Substitutions in a minibinder against a bacterial N-acetyltransferase

The target was an N-acetyltransferase from Georgenia yuyongxinii, possibly a single domain of the full protein. The site spanned helices, strands and loops, and the starting design was a helical minibinder of 77 residues.

Target sequence: MDMVVRQAEEQFEAWVESRYAGRTQFIDDGGRRIFFHTEVAPEFGGQGVAQRLVGGALAQTWAAGLRVVPVCPFVRGYLTRHPELDGTVEAVTRETWHLVRDLLPPEERAAGMPVVEPT

Starting binder: DDEDEFSLDDLYRIFKEQLEMMAAEGYMKPISPETIERVYKLAKKKDPYNAISLLFRLILLYQLDEEEFEKWLKENQ

Every structure here was computed, and every statement about binding rests on a prediction, with nothing measured. Each trial made one substitution in the incumbent, the best design so far, and was compared with it.

Trial 1. Y27V gave a predicted loss. In a binder loop, Y27 had packed against the target's T93 and R94 while its backbone hydrogen-bonded to H98. Valine kept R94 and reached W97, but lost T93 and the hydrogen bond. A residue that branches close to the backbone may have shifted the loop out of bonding position. A new hydrogen bond from binder R57 to target H37 did not compensate.

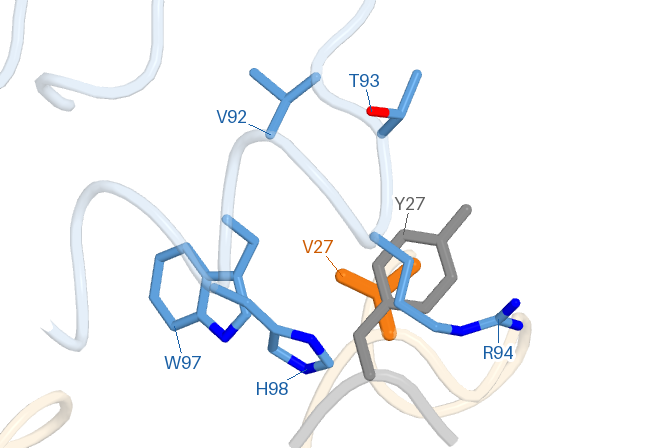
Y27V beside target T93, R94, W97 and H98, with the old side chain gray, the new one orange and the target's residues blue. Only one of the repeated predictions is pictured each time, with dashes for its possible hydrogen bonds; the text follows the consensus of the predictions, so the two can differ.

Trial 2. I52L left predicted affinity about the same. In the binder's third helix, isoleucine had rested on target P73, and leucine touched F74 as well. Meanwhile binder F6 exchanged target F74 for R81, and binder E5 lost its backbone hydrogen bond to R81. These shifts may have cancelled out, and the starting design remained the incumbent.

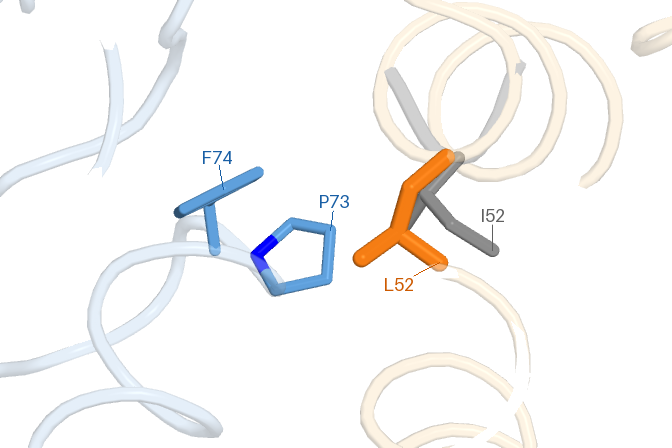
I52L with target P73 and F74.

Trial 3. D4Y made no appreciable difference to predicted binding. In the binder's N-terminal loop, D4 had only grazed target G48, and tyrosine found no lasting partner. The bond from binder E5 to target R81 disappeared again, which suggested that it mattered little.

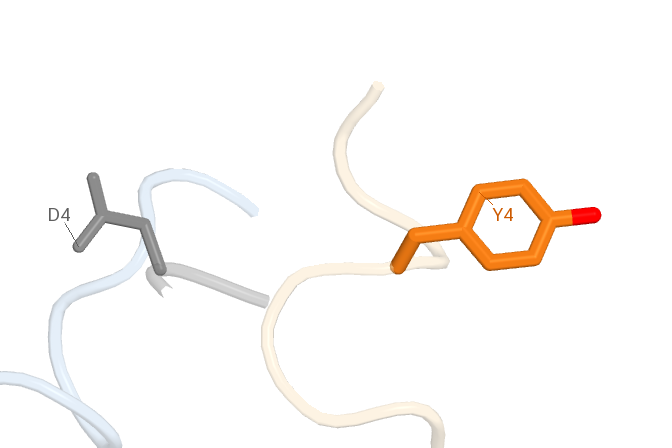
D4Y, with the old binder laid onto the new pose and no target residue near enough to draw.

Trial 4. M22L brought a predicted gain and became the incumbent. Methionine and leucine both packed against target W97 from the binder's first helix. Leucine is just as much a hydrophobic residue, but it is less flexible and may have settled against the indole ring at a lower cost. A salt bridge also appeared between binder R57 and target E108, so the benefit was not necessarily local.

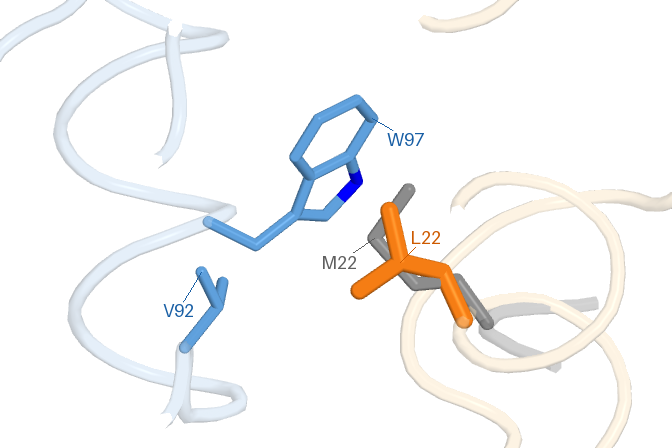
M22L with target V92 and W97.

Trial 5. With L64E, predicted affinity was much lower. L64, in the third helix, had packed against the target's R101, L104 and R109. Glutamate kept only R101, forming a salt bridge with it, and brought a negative charge close to target D102. Binder G26 also lost its hydrogen bond to target R94, and binder R57 its salt bridge to E108. The new ion pair apparently could not repay the lost packing and the nearby repulsion.

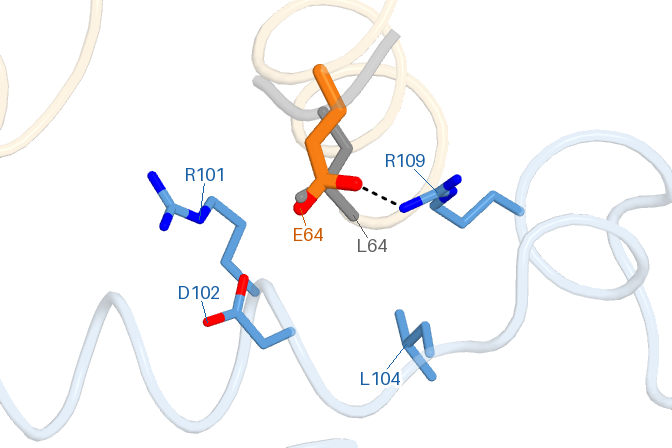
L64E among target R101, D102, L104 and R109.

Trial 6. F56H raised predicted affinity and was carried forward with M22L. From the third helix, phenylalanine had contacted the target's V71, P73, W97 and V100. Histidine let go of V100 but held the others, and binder I52 gained target F74. A smaller ring, still flat enough to pack against proline and tryptophan, may have let the helix sit more snugly, although the contacts alone did not establish this.

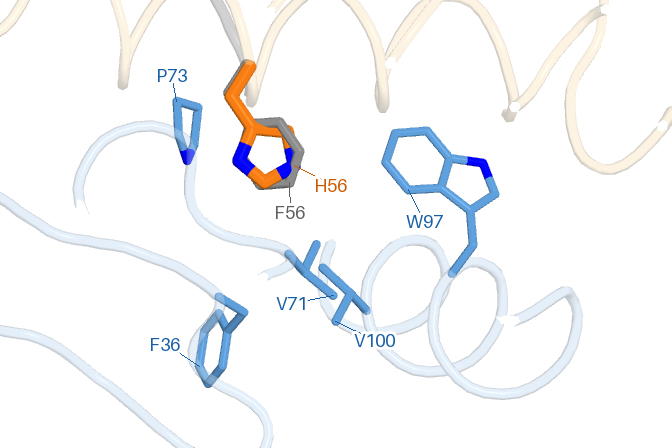
F56H among target F36, V71, P73, W97 and V100.

Trial 7. E5D was neutral for predicted binding and was not kept. The backbone of binder E5 had hydrogen-bonded to target R81, whereas the shorter aspartate lay against G48 and bonded through its backbone to Q51. The N-terminal loop seemed able to change partners at little cost.

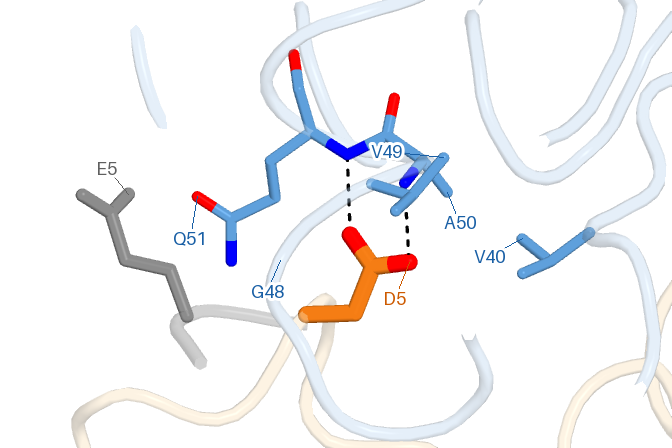
E5D near target G48 and Q51, with the old binder laid onto the new pose.

Trial 8. A large predicted loss followed L19H. Leucine in the first helix had packed against target W97, which histidine scarcely reached. Farther away, binder F6 lost the target's Q51 and F74 while gaining G77, and binder I14 lost T80. A polar ring probably replaced the aliphatic side chain poorly and disturbed the seating of the helix.

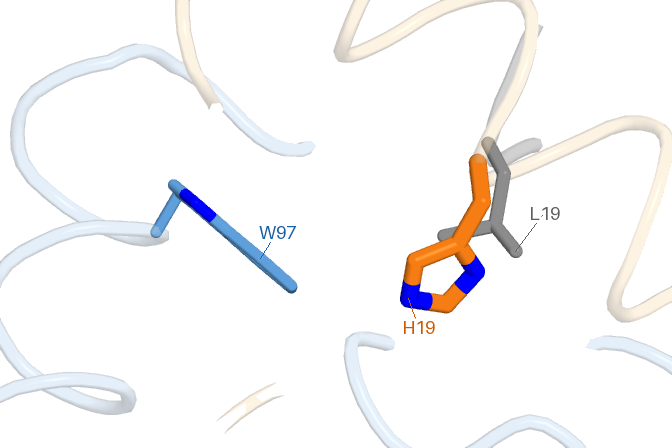
L19H beside target W97.

Trial 9. Y27A left predicted affinity essentially unchanged, and the incumbent stood. Alanine gave up target T93 but preserved the packing on R94 and the backbone hydrogen bond to H98. Valine had lost that bond in trial 1, albeit in an earlier incumbent. Together the results suggested that this binder loop depended more on backbone placement than on the tyrosine ring.

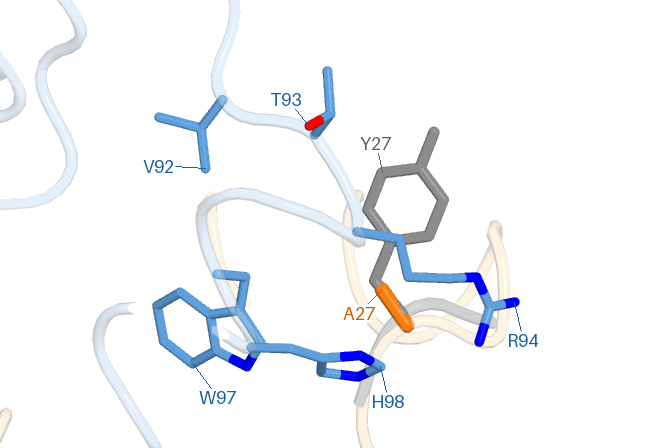
Y27A with target T93, R94, W97 and H98.

Trial 10. Y49R sharply lowered predicted affinity. Y49, in the loop before the binder's third helix, had lain over the target's G45 and G46. Arginine touched P42 and G45 but left G46, and binder I52 lost target F74, although binder F6 gained G77. Glycines expose a flat stretch of backbone, which an aromatic ring probably covered better than a flexible, charged chain could.

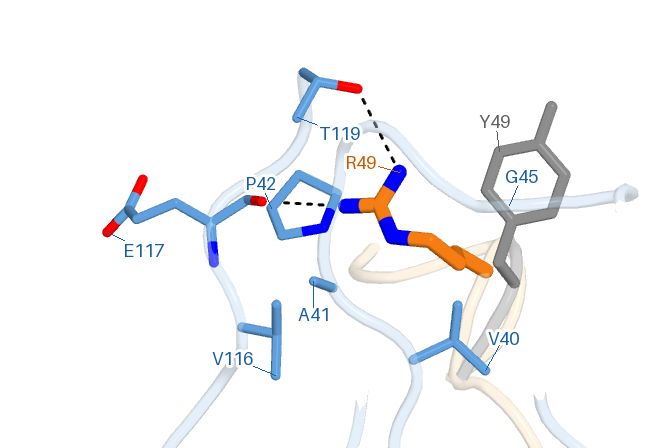
Y49R near target V40, P42 and G45.

Trial 11. L19K produced a large predicted loss. Binder L19 had packed against target W97, but the lysine variant could not be placed reliably on the target, so its contacts were unknown. As with histidine, the likely difficulty was a polar group where a hydrophobic one was needed.

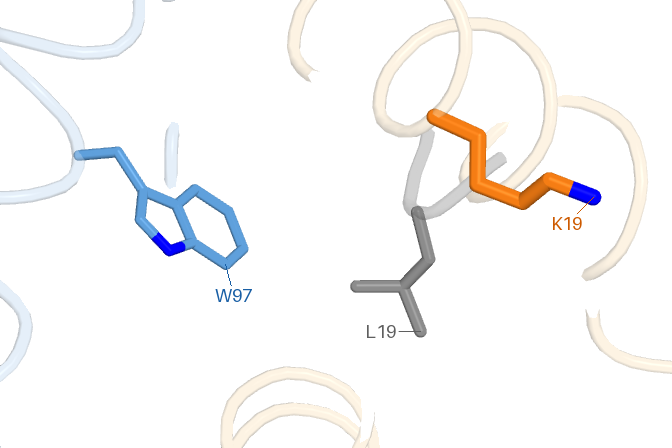
L19K with target W97.

Trial 12. Predicted affinity held steady with D4S. Binder D4 had brushed the target's G46 and G48, while serine made a backbone hydrogen bond to Q51. A bond from a presumably mobile, solvent-exposed terminus may have added little over bonding to water, and the substitution was dropped.

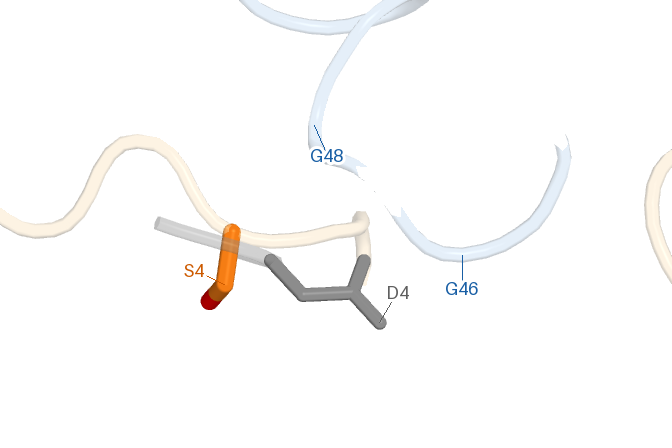
D4S near target G46 and G48.

Trial 13. Q18W gave a predicted gain and joined M22L and F56H in the incumbent. Glutamine in the first helix had packed only against target R76. Tryptophan retained R76 and extended to V71, V92 and W97, so its broad ring plausibly buried hydrophobic surface that glutamine had left uncovered. Along the same helix, binder L8 gained target F74 and binder L11 gained G77, while binder I14 released R76.

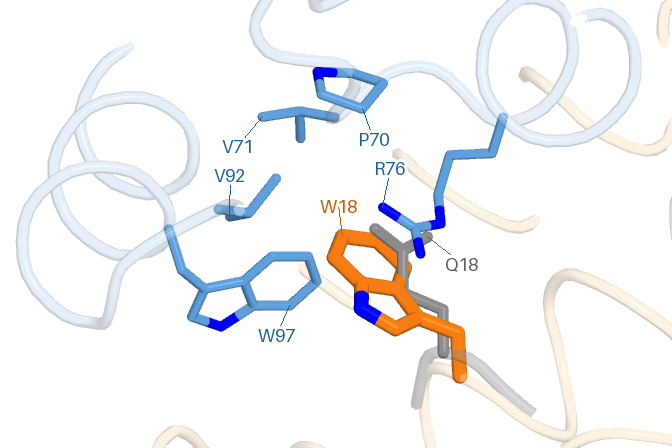
Q18W among target P70, V71, R76, V92 and W97.

Trial 14. E3D yielded neither a predicted gain nor a loss. Binder E3 had made glancing contact with target Q51, and aspartate instead formed a backbone hydrogen bond to R81. Once more, a different attachment for the N-terminal loop gave no grounds to replace the incumbent.

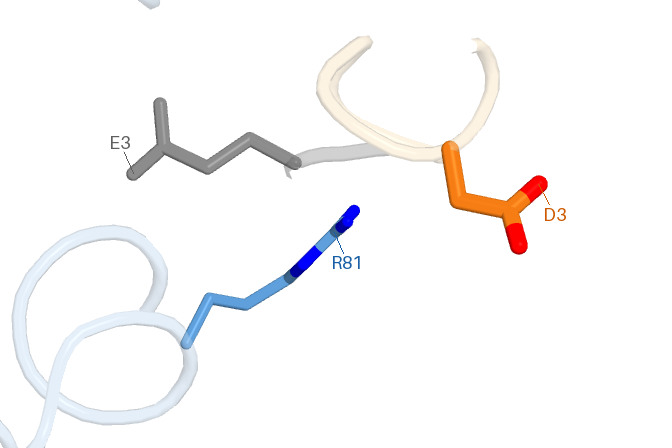
E3D near target R81, with the old binder laid onto the new pose.

Trial 15. D4L had no evident effect on predicted affinity. Binder D4 had just skimmed target R81, and leucine made no persistent contact, though binder R57 gained a hydrogen bond to target H37. Aromatic, small polar and aliphatic replacements had now all been tolerated at position 4, consistent with a residue outside the working interface.

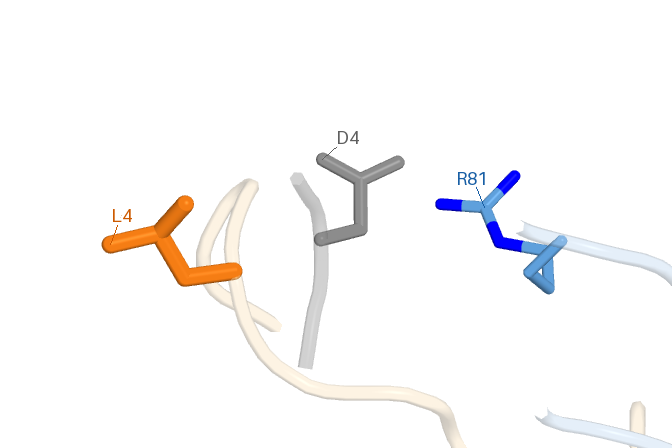
D4L with target R81.

Trial 16. Predicted affinity fell steeply with H56N. Binder H56 had packed against the target's V71, P73 and W97, whereas the asparagine variant gave no trustworthy model of the complex. Polarity alone was therefore unlikely to explain the earlier benefit of histidine. Both phenylalanine and histidine supplied an aromatic ring, and asparagine was probably too small and polar to fill its place.

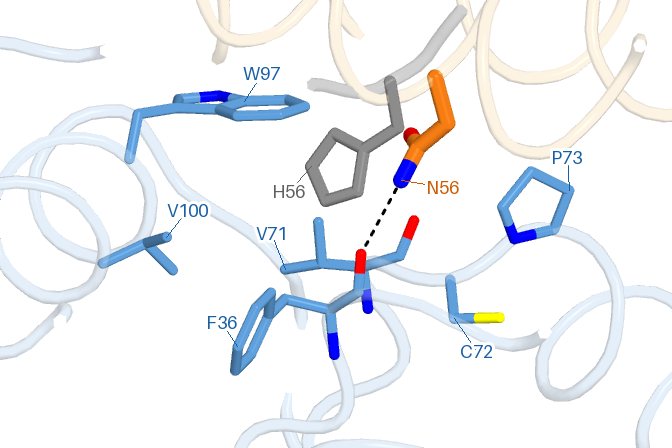
H56N among target F36, V71, P73, W97 and V100.

Trial 17. L58E resulted in a predicted loss. Neither residue at this third-helix position had a stable contact with the target, and the only shift was that target L104 passed from binder L64 to binder L60. The contacts did not explain the result, though glutamate may have weakened the binder's own hydrophobic packing.

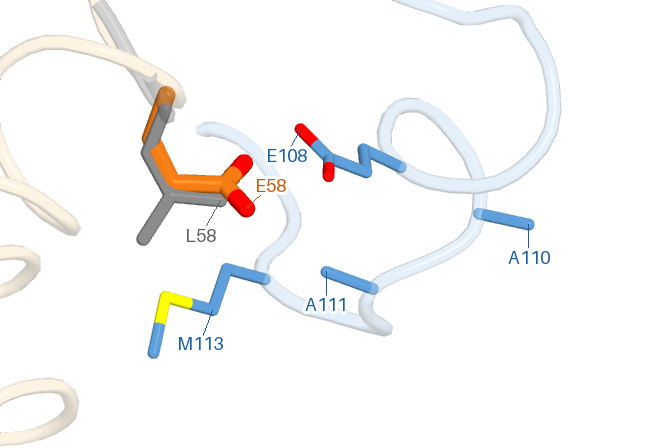
L58E near target E108, A110, A111 and M113.

Trial 18. R57Y left predicted affinity level with the incumbent's and was not adopted. From the third helix, arginine had packed on target H37, formed a salt bridge with E108 and hydrogen-bonded to the backbone of G112. Tyrosine instead packed on the target's L104 and P106, and binder L60 took over contact with L104 from binder L61. Hydrophobic packing apparently offset the lost polar interactions.

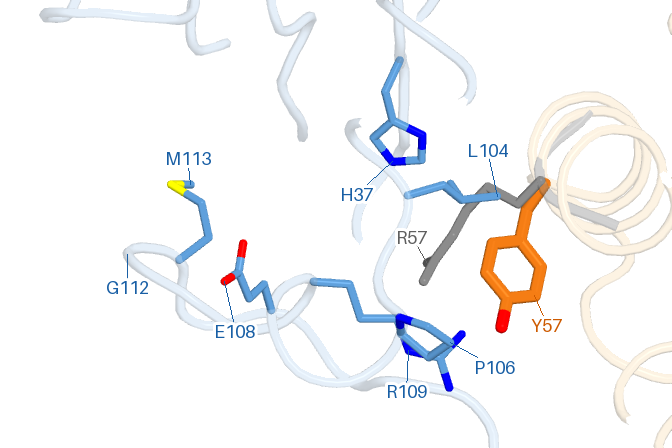
R57Y among target H37, L104, P106, E108 and G112.

The best design overall was the incumbent from trial 13, carrying Q18W, M22L and F56H. Its predicted affinity was far higher than that of the starting design, and its interface was modelled with confidence.

Final binder: DDEDEFSLDDLYRIFKEWLEMLAAEGYMKPISPETIERVYKLAKKKDPYNAISLLHRLILLYQLDEEEFEKWLKENQ

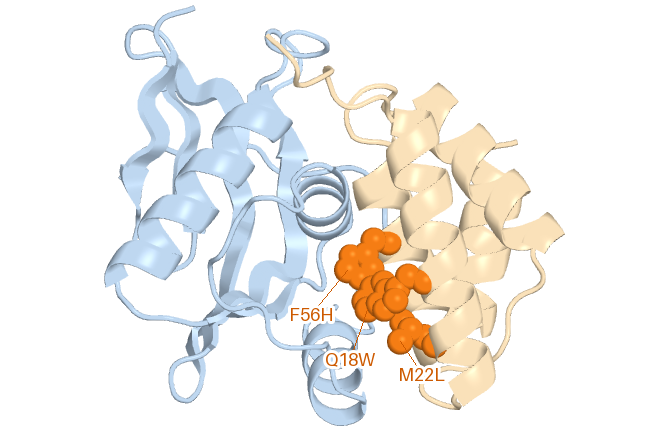
The whole final complex, with the target pale blue, the binder pale orange and the side chains that differ from the start as orange spheres.

The predictions favored a binder that enclosed the target's W97 and the neighboring V71 and P73. This called for a large aromatic at binder position 18, leucine at 19 and 22, and a ring at 56, where histidine did best. On the flanks, they favored tyrosine at binder position 49 over target G45 and G46, and leucine at 64 against R101 and L104. Binder F6, L8, L11 and I52 covered target F74, although only 52 was varied, and it accepted leucine.

At binder position 27, tyrosine and alanine both preserved the backbone bond to target H98 and were preferred to valine. Position 57 accepted arginine or tyrosine, and positions 3 to 5 were indifferent to the changes tried. The substitutions to avoid were chiefly those that put polar or charged groups in place of packing residues: histidine or lysine at 19, arginine at 49, asparagine at 56, and glutamate at 58 or 64, the last even though it made a salt bridge.